Nanobody variants against the Pvc16 N-terminal domain

A histidine on a helix lay at the center of this binding site, which belonged to a bacterial Pvc16 N-terminal domain-containing protein. All structures were generated by a model, and their effects on binding were predicted rather than measured.

Target sequence: MANYRAIAATSTALAGLLRDRYPRDEFGAGLDISLYQARDFESPMQDGFSIYLFRVAVNGAMRNLTLRRSPDGRRYRPSLPLDLHYMITPWAQDSERQQRMLGWVMRLMEDTSVLSAGHLNHYMPETDTFGAQEGIEVVCDPLSLNDYLTLWDRLRRLPSSATYALRMVLIDSDVSVDDGTAVQSRRFEVHEALT

Starting nanobody, numbered sequentially along its chain: EVQLVESGGGLVKPGGSLRLSCAASGFTFSDSTMAWFRQAPGKEREFVSKIFSWGQAFYADSVKGRFTISRDNAKNSLYLQMNSLRAEDTAVYYCARLELTGGDYEKIWGQGTLVTVSS

A model of the two together, with the target as the first chain:
Amino acid sequence: MANYRAIAATSTALAGLLRDRYPRDEFGAGLDISLYQARDFESPMQDGFSIYLFRVAVNGAMRNLTLRRSPDGRRYRPSLPLDLHYMITPWAQDSERQQRMLGWVMRLMEDTSVLSAGHLNHYMPETDTFGAQEGIEVVCDPLSLNDYLTLWDRLRRLPSSATYALRMVLIDSDVSVDDGTAVQSRRFEVHEALT
Amino acid sequence: EVQLVESGGGLVKPGGSLRLSCAASGFTFSDSTMAWFRQAPGKEREFVSKIFSWGQAFYADSVKGRFTISRDNAKNSLYLQMNSLRAEDTAVYYCARLELTGGDYEKIWGQGTLVTVSS
Repeated sequence: MANYRAIAATSTALAGLLRDRYPRDEFGAGLDISLYQARDFESPMQDGFSIYLFRVAVNGAMRNLTLRRSPDGRRYRPSLPLDLHYMITPWAQDSERQQRMLGWVMRLMEDTSVLSAGHLNHYMPETDTFGAQEGIEVVCDPLSLNDYLTLWDRLRRLPSSATYALRMVLIDSDVSVDDGTAVQSRRFEVHEALT
Repeated sequence: EVQLVESGGGLVKPGGSLRLSCAASGFTFSDSTMAWFRQAPGKEREFVSKIFSWGQAFYADSVKGRFTISRDNAKNSLYLQMNSLRAEDTAVYYCARLELTGGDYEKIWGQGTLVTVSS
């Protein structure tokens, strides 16, 4: 079950998705796919995609979550629903290649409207990092003109980028409300069938 | 047609080693995520290890430090080196190709190879 590590796990899974899916026949096998902090834009990669988490916000529309029930039957305080805002930037030696990379990543993100637990856990060391009922909505979320101009002013040599919100990333609480009483109920989990 | 053919199973004493192989054909092996699963009698098939096209590998907790997955893209082959074998490792081992489609895994299976760990 994802806890305070859920933000980092989501970023890792997003990088894994890009690394797995980019067309090697089109762009070559050596693209760098990296999570950036702001300082990394001072010395950016030569050829690849950067993924920069620039905003984390509480999902206000979904604040009415119920108590979380773990597999051992204990109840916990509700999960914290977050929206994670990423800027995905293609880096390339020439503008035509950079623009082809941008088009590809925007097509991928549009075709990936929900990241299921299966998608997310595929790129994680643990097979159950995200619960079977969890899904993260992928939404194109362009910056307002003011926010774009602010970011453009602060980042040097920023190529054209696309921005996305990954919605309903849950941070689970470790605070049990049933901690003095054994409970035999547990959440039903759905596993992929082997076929 | 996609085909996965496992080999290398057999009888081995506890503490012993085996190396499983999987010969793959009918798809672009170098672009695929490959995995090993196992199924003990009366149990569900369970994850053992996976390896991405770029070489990163993950392992189930029960096999970490004892098993090593590897791939040879030139030979279209997947391997599982199993060391320090235990009785609970007794199972039919399956090679699998993992494909994400519509948010779910699709798995294409081989026929399996039996590993028996017994004194």

The binder surrounded that histidine, target H122, with T33 from CDR1, K50 and F52 from CDR2, and L98, L100 and Y105 from CDR3. Each step mutated the best binder so far, called the reference, and was compared with it.

1. T33N, F52L and L100Y changed one residue in each CDR. All had rested against target H122, with F52 also reaching target Y123, and L100 both H119 and Y123. With these swapped in, the binder was predicted to be weaker. No reliable pose emerged, so the contacts could not explain the loss, and no single mutation could be blamed.

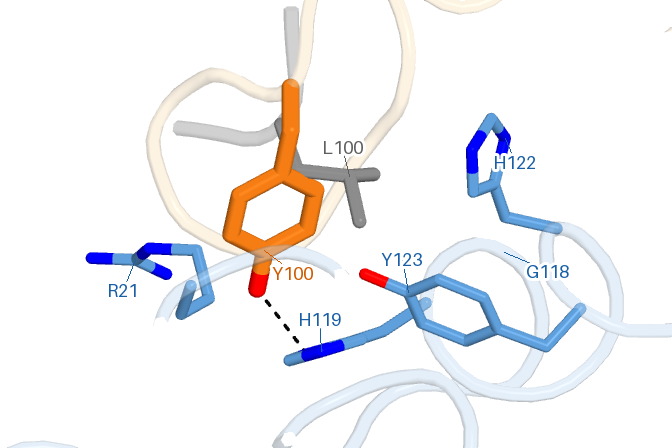
L100Y is shown near target H119, H122 and Y123, with the old side chain gray, the new one orange and target residues blue. Throughout, dashed lines are the polar contacts of just the one model drawn; the text goes by what most predictions agree on, which may be fewer bonds.

2. F52S and L100Q put polar groups where hydrophobic ones had covered target H122 and Y123, while S53W enlarged a CDR2 serine that had grazed target R24. Predicted affinity fell sharply. The variant could not be placed with confidence. Loss of nonpolar cover was a plausible cause, though the bulky tryptophan may have contributed.

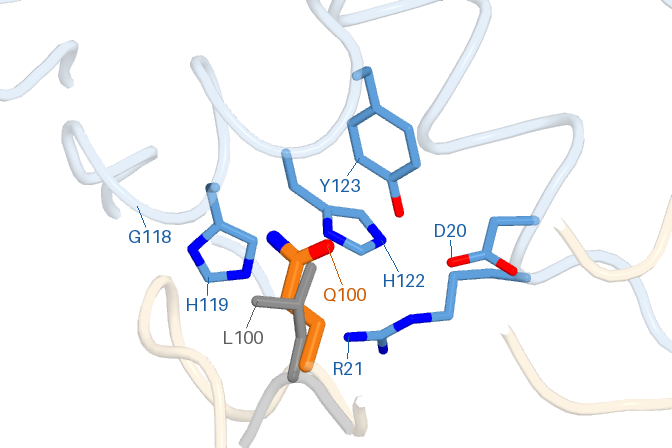
L100Q is shown near target H119, H122 and Y123, with the variant laid onto the reference pose.

3. W54D replaced a CDR2 tryptophan that had lain against target R19, D20 and Y123, and K107F replaced a CDR3 lysine that had brushed the target's C-terminal residues. The pair was computed to be strongly affinity-reducing, and the pose was uncertain. Trading a broad ring for a carboxylate near target D20 could have both removed packing and added repulsion, but W54D was not tested alone.

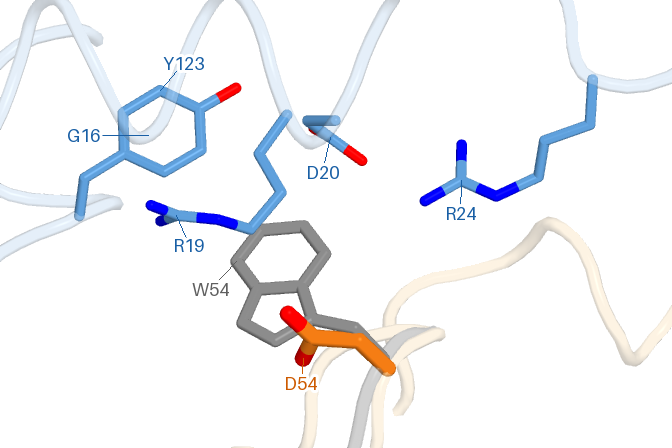
W54D is shown near target R19, D20 and Y123, with the variant laid onto the reference pose.

4. G102P, D104L and Y105D all fell in CDR3. Only Y105 had made steady contact, packing against target H122 and hydrogen-bonding to its side chain and backbone. The variant was predicted to bind much like the reference and was not kept. D105 only skimmed target G118, while P102 and L104 found no steady partner. Binder F58 lost target Y123, and binder G103 lost its bond to target S116. A gain and a loss may have cancelled.

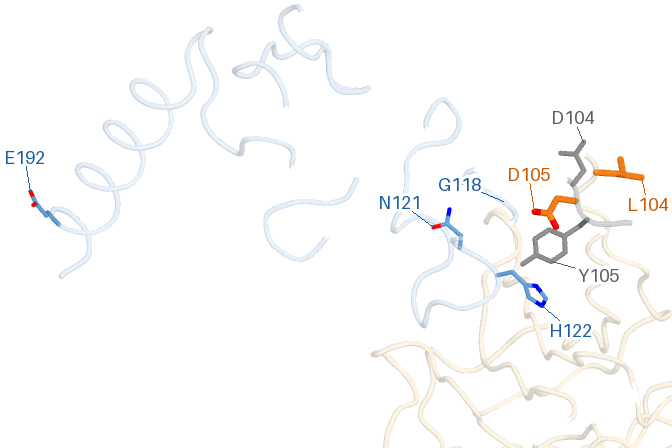
Y105D and D104L are shown with target G118, N121 and H122.

5. L100W enlarged the leucine lying on target H119, H122 and Y123, and G103K replaced a CDR3 glycine whose backbone had bonded to target S116. Predicted affinity went up, and this variant became the reference. W100 leaned on target R21 and H119, whereas K103 made only slight contact with S116. An indole can pack well against arginine and histidine, but replacing glycine might also have steadied the loop, so the credit could not be assigned.

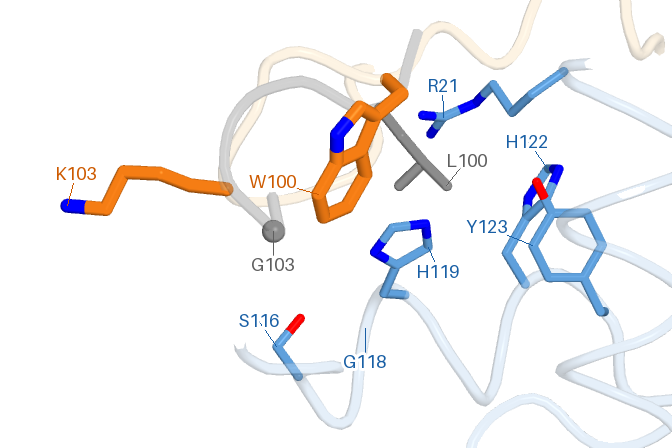
L100W and G103K are shown with target R21, S116, H119 and H122.

6. G102P, now alone, replaced a CDR3 glycine that had no lasting contact with the target. The mutation was modelled as strongly affinity-enhancing and was carried forward. The proline itself scarcely reached target H119, but the pose shifted. The backbones of binder T101 and D104 gained hydrogen bonds to target H119, and that of K103 bonded to target S116. Proline restricts backbone rotation, so it probably held the loop in a shape suited to these bonds.

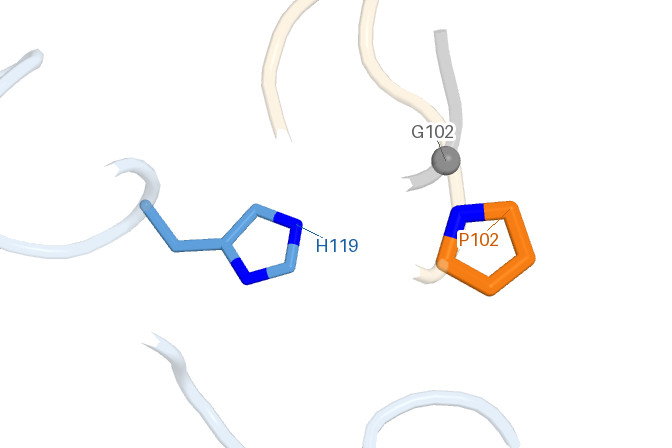
G102P is shown beside target H119.

7. Y105E removed a tyrosine that, in the shifted pose, had hydrogen-bonded to target D20 and Y123 and packed against H119, H122 and Y123. With glutamate there, the binder was predicted to be far weaker. E105 held only target H122, through packing and a hydrogen bond. Binder K50 gained a bond to the backbone of target N121 and W100 reached H122, but binder F58 lost target Y123. In this setting, the gains apparently could not replace the ring's wider contacts.

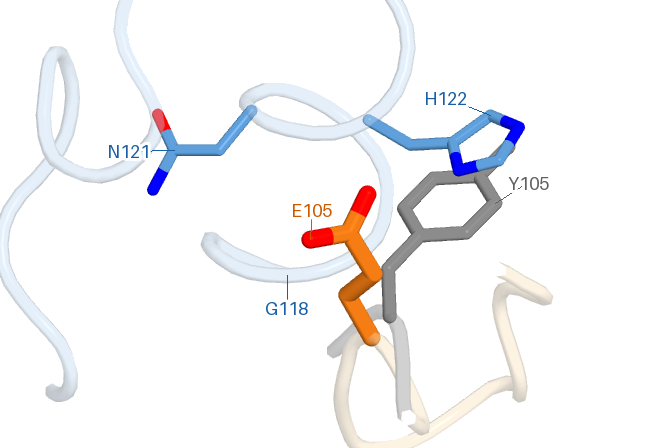
Y105E is shown with target G118, N121 and H122, with the old binder laid onto the new pose.

8. Y105E was next combined with S53K and W100L. In the reference, S53 had hydrogen-bonded to target R24, W100 had rested on target R21, and Y105 had the contacts just described. Predicted affinity rose, and all three mutations entered the reference. The pose shifted again. K53 formed a salt bridge with target D20 and bonded to its backbone, despite the nearby positive charge of R24. L100 covered target H119, H122 and Y123, while E105 packed against target G118 and H122 and bonded to the latter. Binder T33 and K50 gained hydrogen bonds, although F58, L98 and D104 lost contacts. Leucine may have taken over the surface that tyrosine vacated, making glutamate acceptable, but the contributions were not separated.

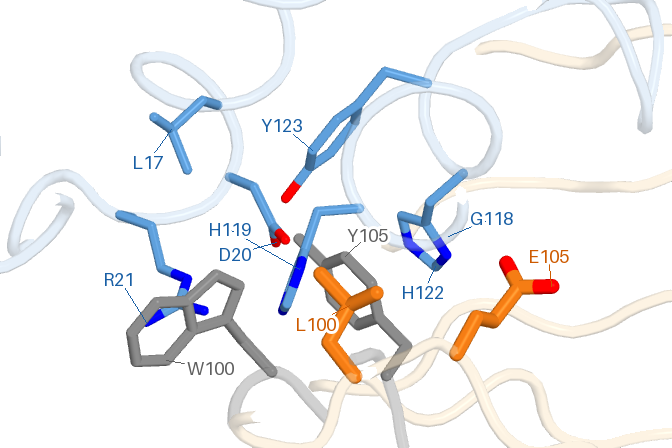
Y105E and W100L are shown with target D20, R21, G118, H119, H122 and Y123.

9. F58Y added a hydroxyl to a CDR2 ring lying on target M124 and P125, L100T shortened the leucine over target H119, H122 and Y123, and D104I replaced an aspartate with only glancing contacts. Together they were computed to reduce affinity. Y58 kept the same partners, and I104 merely brushed target S116. T100 hydrogen-bonded to target R21 but no longer reached Y123, which suggested that a polar contact was poor compensation for lost packing.

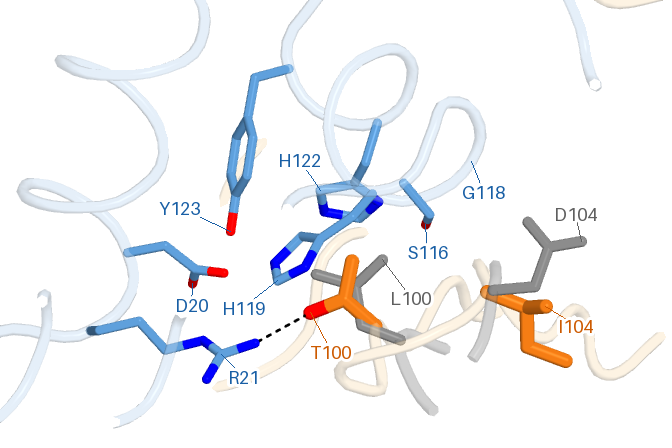
L100T and D104I are shown with target R21, S116, H119, H122 and Y123.

10. E105R reversed the charge of the residue that had packed against target G118 and H122 and bonded to H122. The swap gave a weaker binder in the prediction. R105 kept the packing, and both it and binder K50 formed salt bridges with target E126. However, the bond from position 105 to H122 disappeared, K50 lost target N121, and framework F47 moved from target T127 to E126. The new charge pairs were probably worth less than the contacts they displaced.

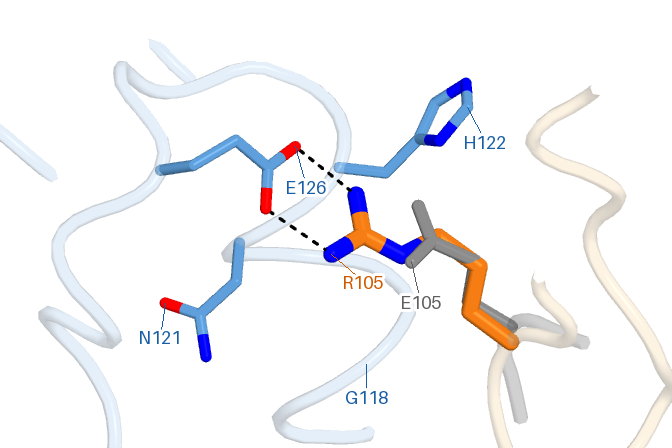
E105R is shown with target G118, N121, H122 and E126.

11. F58Y, L98I and E105L altered the ring on target M124 and P125, a leucine now hardly touching target H122, and the glutamate bonded to that histidine. Predicted affinity went down. I98 and L105 both packed against H122, Y58 gained packing and a backbone bond at target Y123, and binder D104 regained target H119. Yet leucine could not hydrogen-bond to H122, binder T33 lost its bond there, and K50 lost those to target N121 and M124. This polar network seemed to matter more than the added packing.

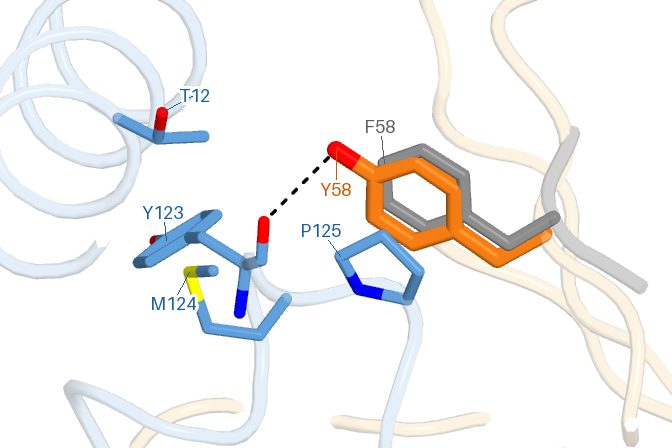
F58Y is shown with target Y123, M124 and P125.

12. L100D placed a charge where leucine had covered target H119, H122 and Y123. In the modelled complex this was an affinity-reducing mutation. D100 still touched those residues, and it added a hydrogen bond to Y123 and a salt bridge with target R21, but it sat close to target D20. Repulsion and the cost of stripping water from a carboxylate likely outweighed the new bonds.

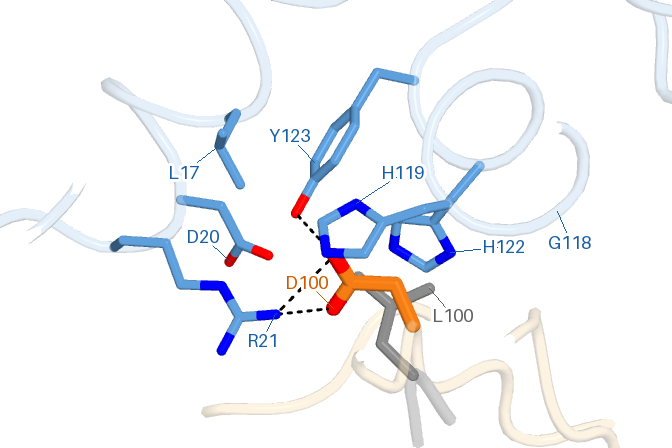
L100D is shown with target D20, R21, H119, H122 and Y123.

13. T33Q lengthened a threonine bonded to target H122, K50H replaced the lysine bonded to the backbone of target N121, H122 and M124, and D104T changed a peripheral aspartate. With these in place, the binder was expected to be much weaker. No dependable pose was obtained. Histidine lacks lysine's reach and is mostly uncharged, so it may have failed to engage the backbone carbonyls, though glutamine could also have crowded the site.

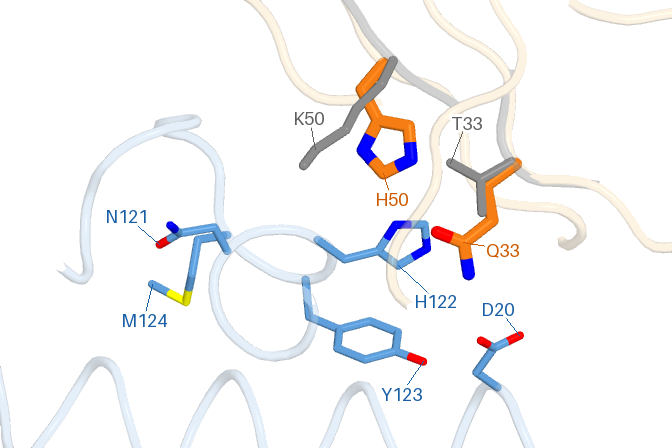
K50H and T33Q are shown near target N121, H122 and M124, with the variant laid onto the reference pose.

14. T33S and E105H changed residues that had both packed against and bonded to target H122, and P102T replaced the proline at the edge of target H119. Predicted affinity dropped steeply. Neither S33 nor H105 kept a steady contact, although binder L98 returned to H122. T102 still grazed H119, but the backbone bonds from binder T101 and K103 to target H119 and S116 vanished. This fitted a loop-shaping role for proline without isolating it.

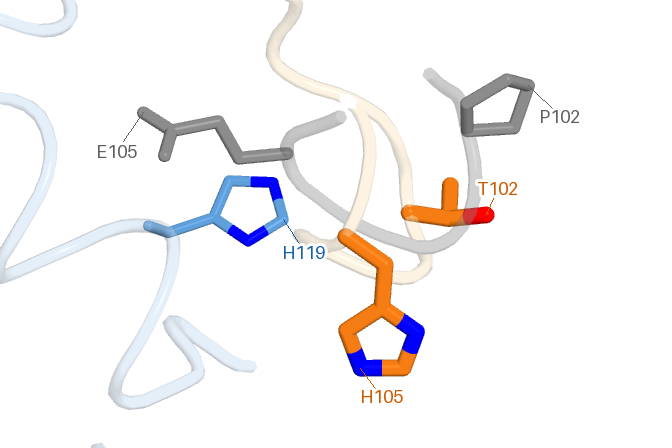
E105H and P102T are shown with target H119, with the old binder laid onto the new pose.

15. T101Y changed a CDR3 residue that had bonded to target H119 through its backbone. The mutation was computed to lower affinity. Y101 kept that bond and added nothing, so the contacts did not explain the loss.

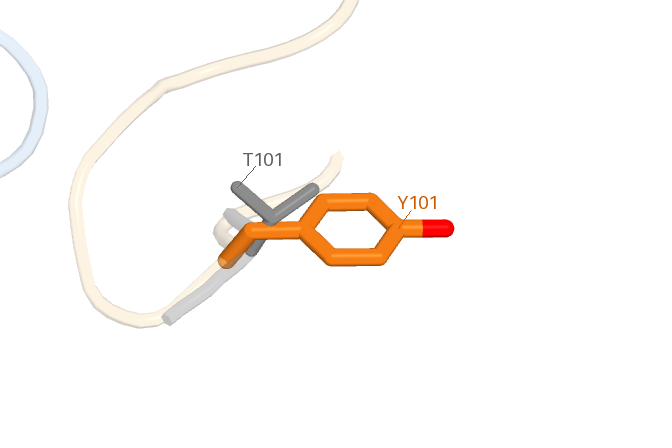
T101Y is shown with no target residue close enough to be drawn.

16. F58Y, on its own, added a hydroxyl to the ring resting on target M124 and P125. The variant was predicted to bind about as well as the reference, which was retained. Y58 packed against the same residues, suggesting that the ring did the work and that the losses in steps 9 and 11 came from the accompanying mutations.

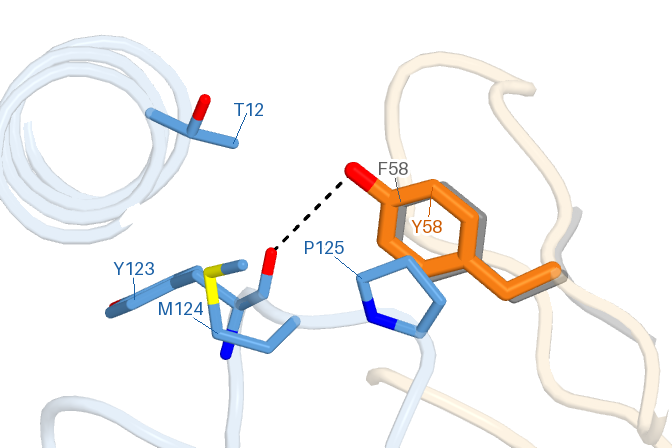
F58Y is shown with target T12, Y123, M124 and P125.

The best design overall was the one from step 8. It differed from the start by S53K, G102P, G103K and Y105E, had a confidently modelled interface, and was predicted to bind far better.

Final sequence: EVQLVESGGGLVKPGGSLRLSCAASGFTFSDSTMAWFRQAPGKEREFVSKIFKWGQAFYADSVKGRFTISRDNAKNSLYLQMNSLRAEDTAVYYCARLELTPKDEEKIWGQGTLVTVSS

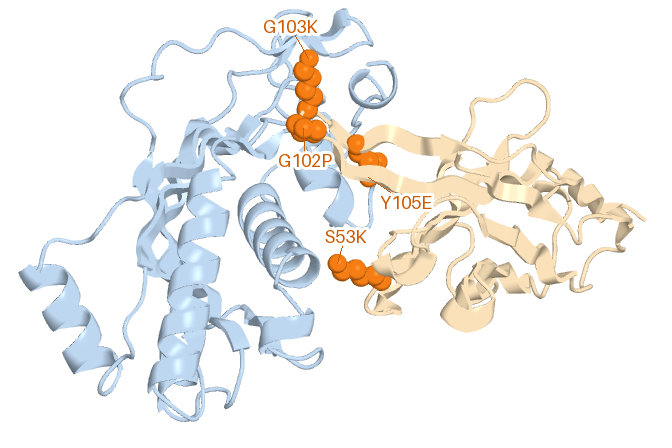
The whole final complex is shown with the target pale blue, the binder pale orange and the side chains that differ from the start as orange spheres.

The predictions favored a binder that gave target H122 and its neighbors both nonpolar cover and hydrogen bonds. Cover came from binder F52 and L100, flanked by W54 on target R19, D20 and Y123, and by phenylalanine or tyrosine at binder position 58 on target M124 and P125. The polar partners were binder T33 and E105 at the histidine, the long, positive K50 at the target backbone, and K53 at target D20. Support for T33, K50, F52, K53 and W54 rested on contacts and combined mutations only. The clearest single gain was proline at binder position 102, which appeared to present the CDR3 backbone to target S116 and H119.

The predictions disfavored small polar or acidic residues at binder position 100, tyrosine at 101, arginine at 105, and added packing or salt bridges that cost hydrogen bonds around target H122. Binder positions 100 and 105 seemed best chosen together: glutamate at 105 fared badly beside W100, but belonged to the best design when L100 and K53 accompanied it.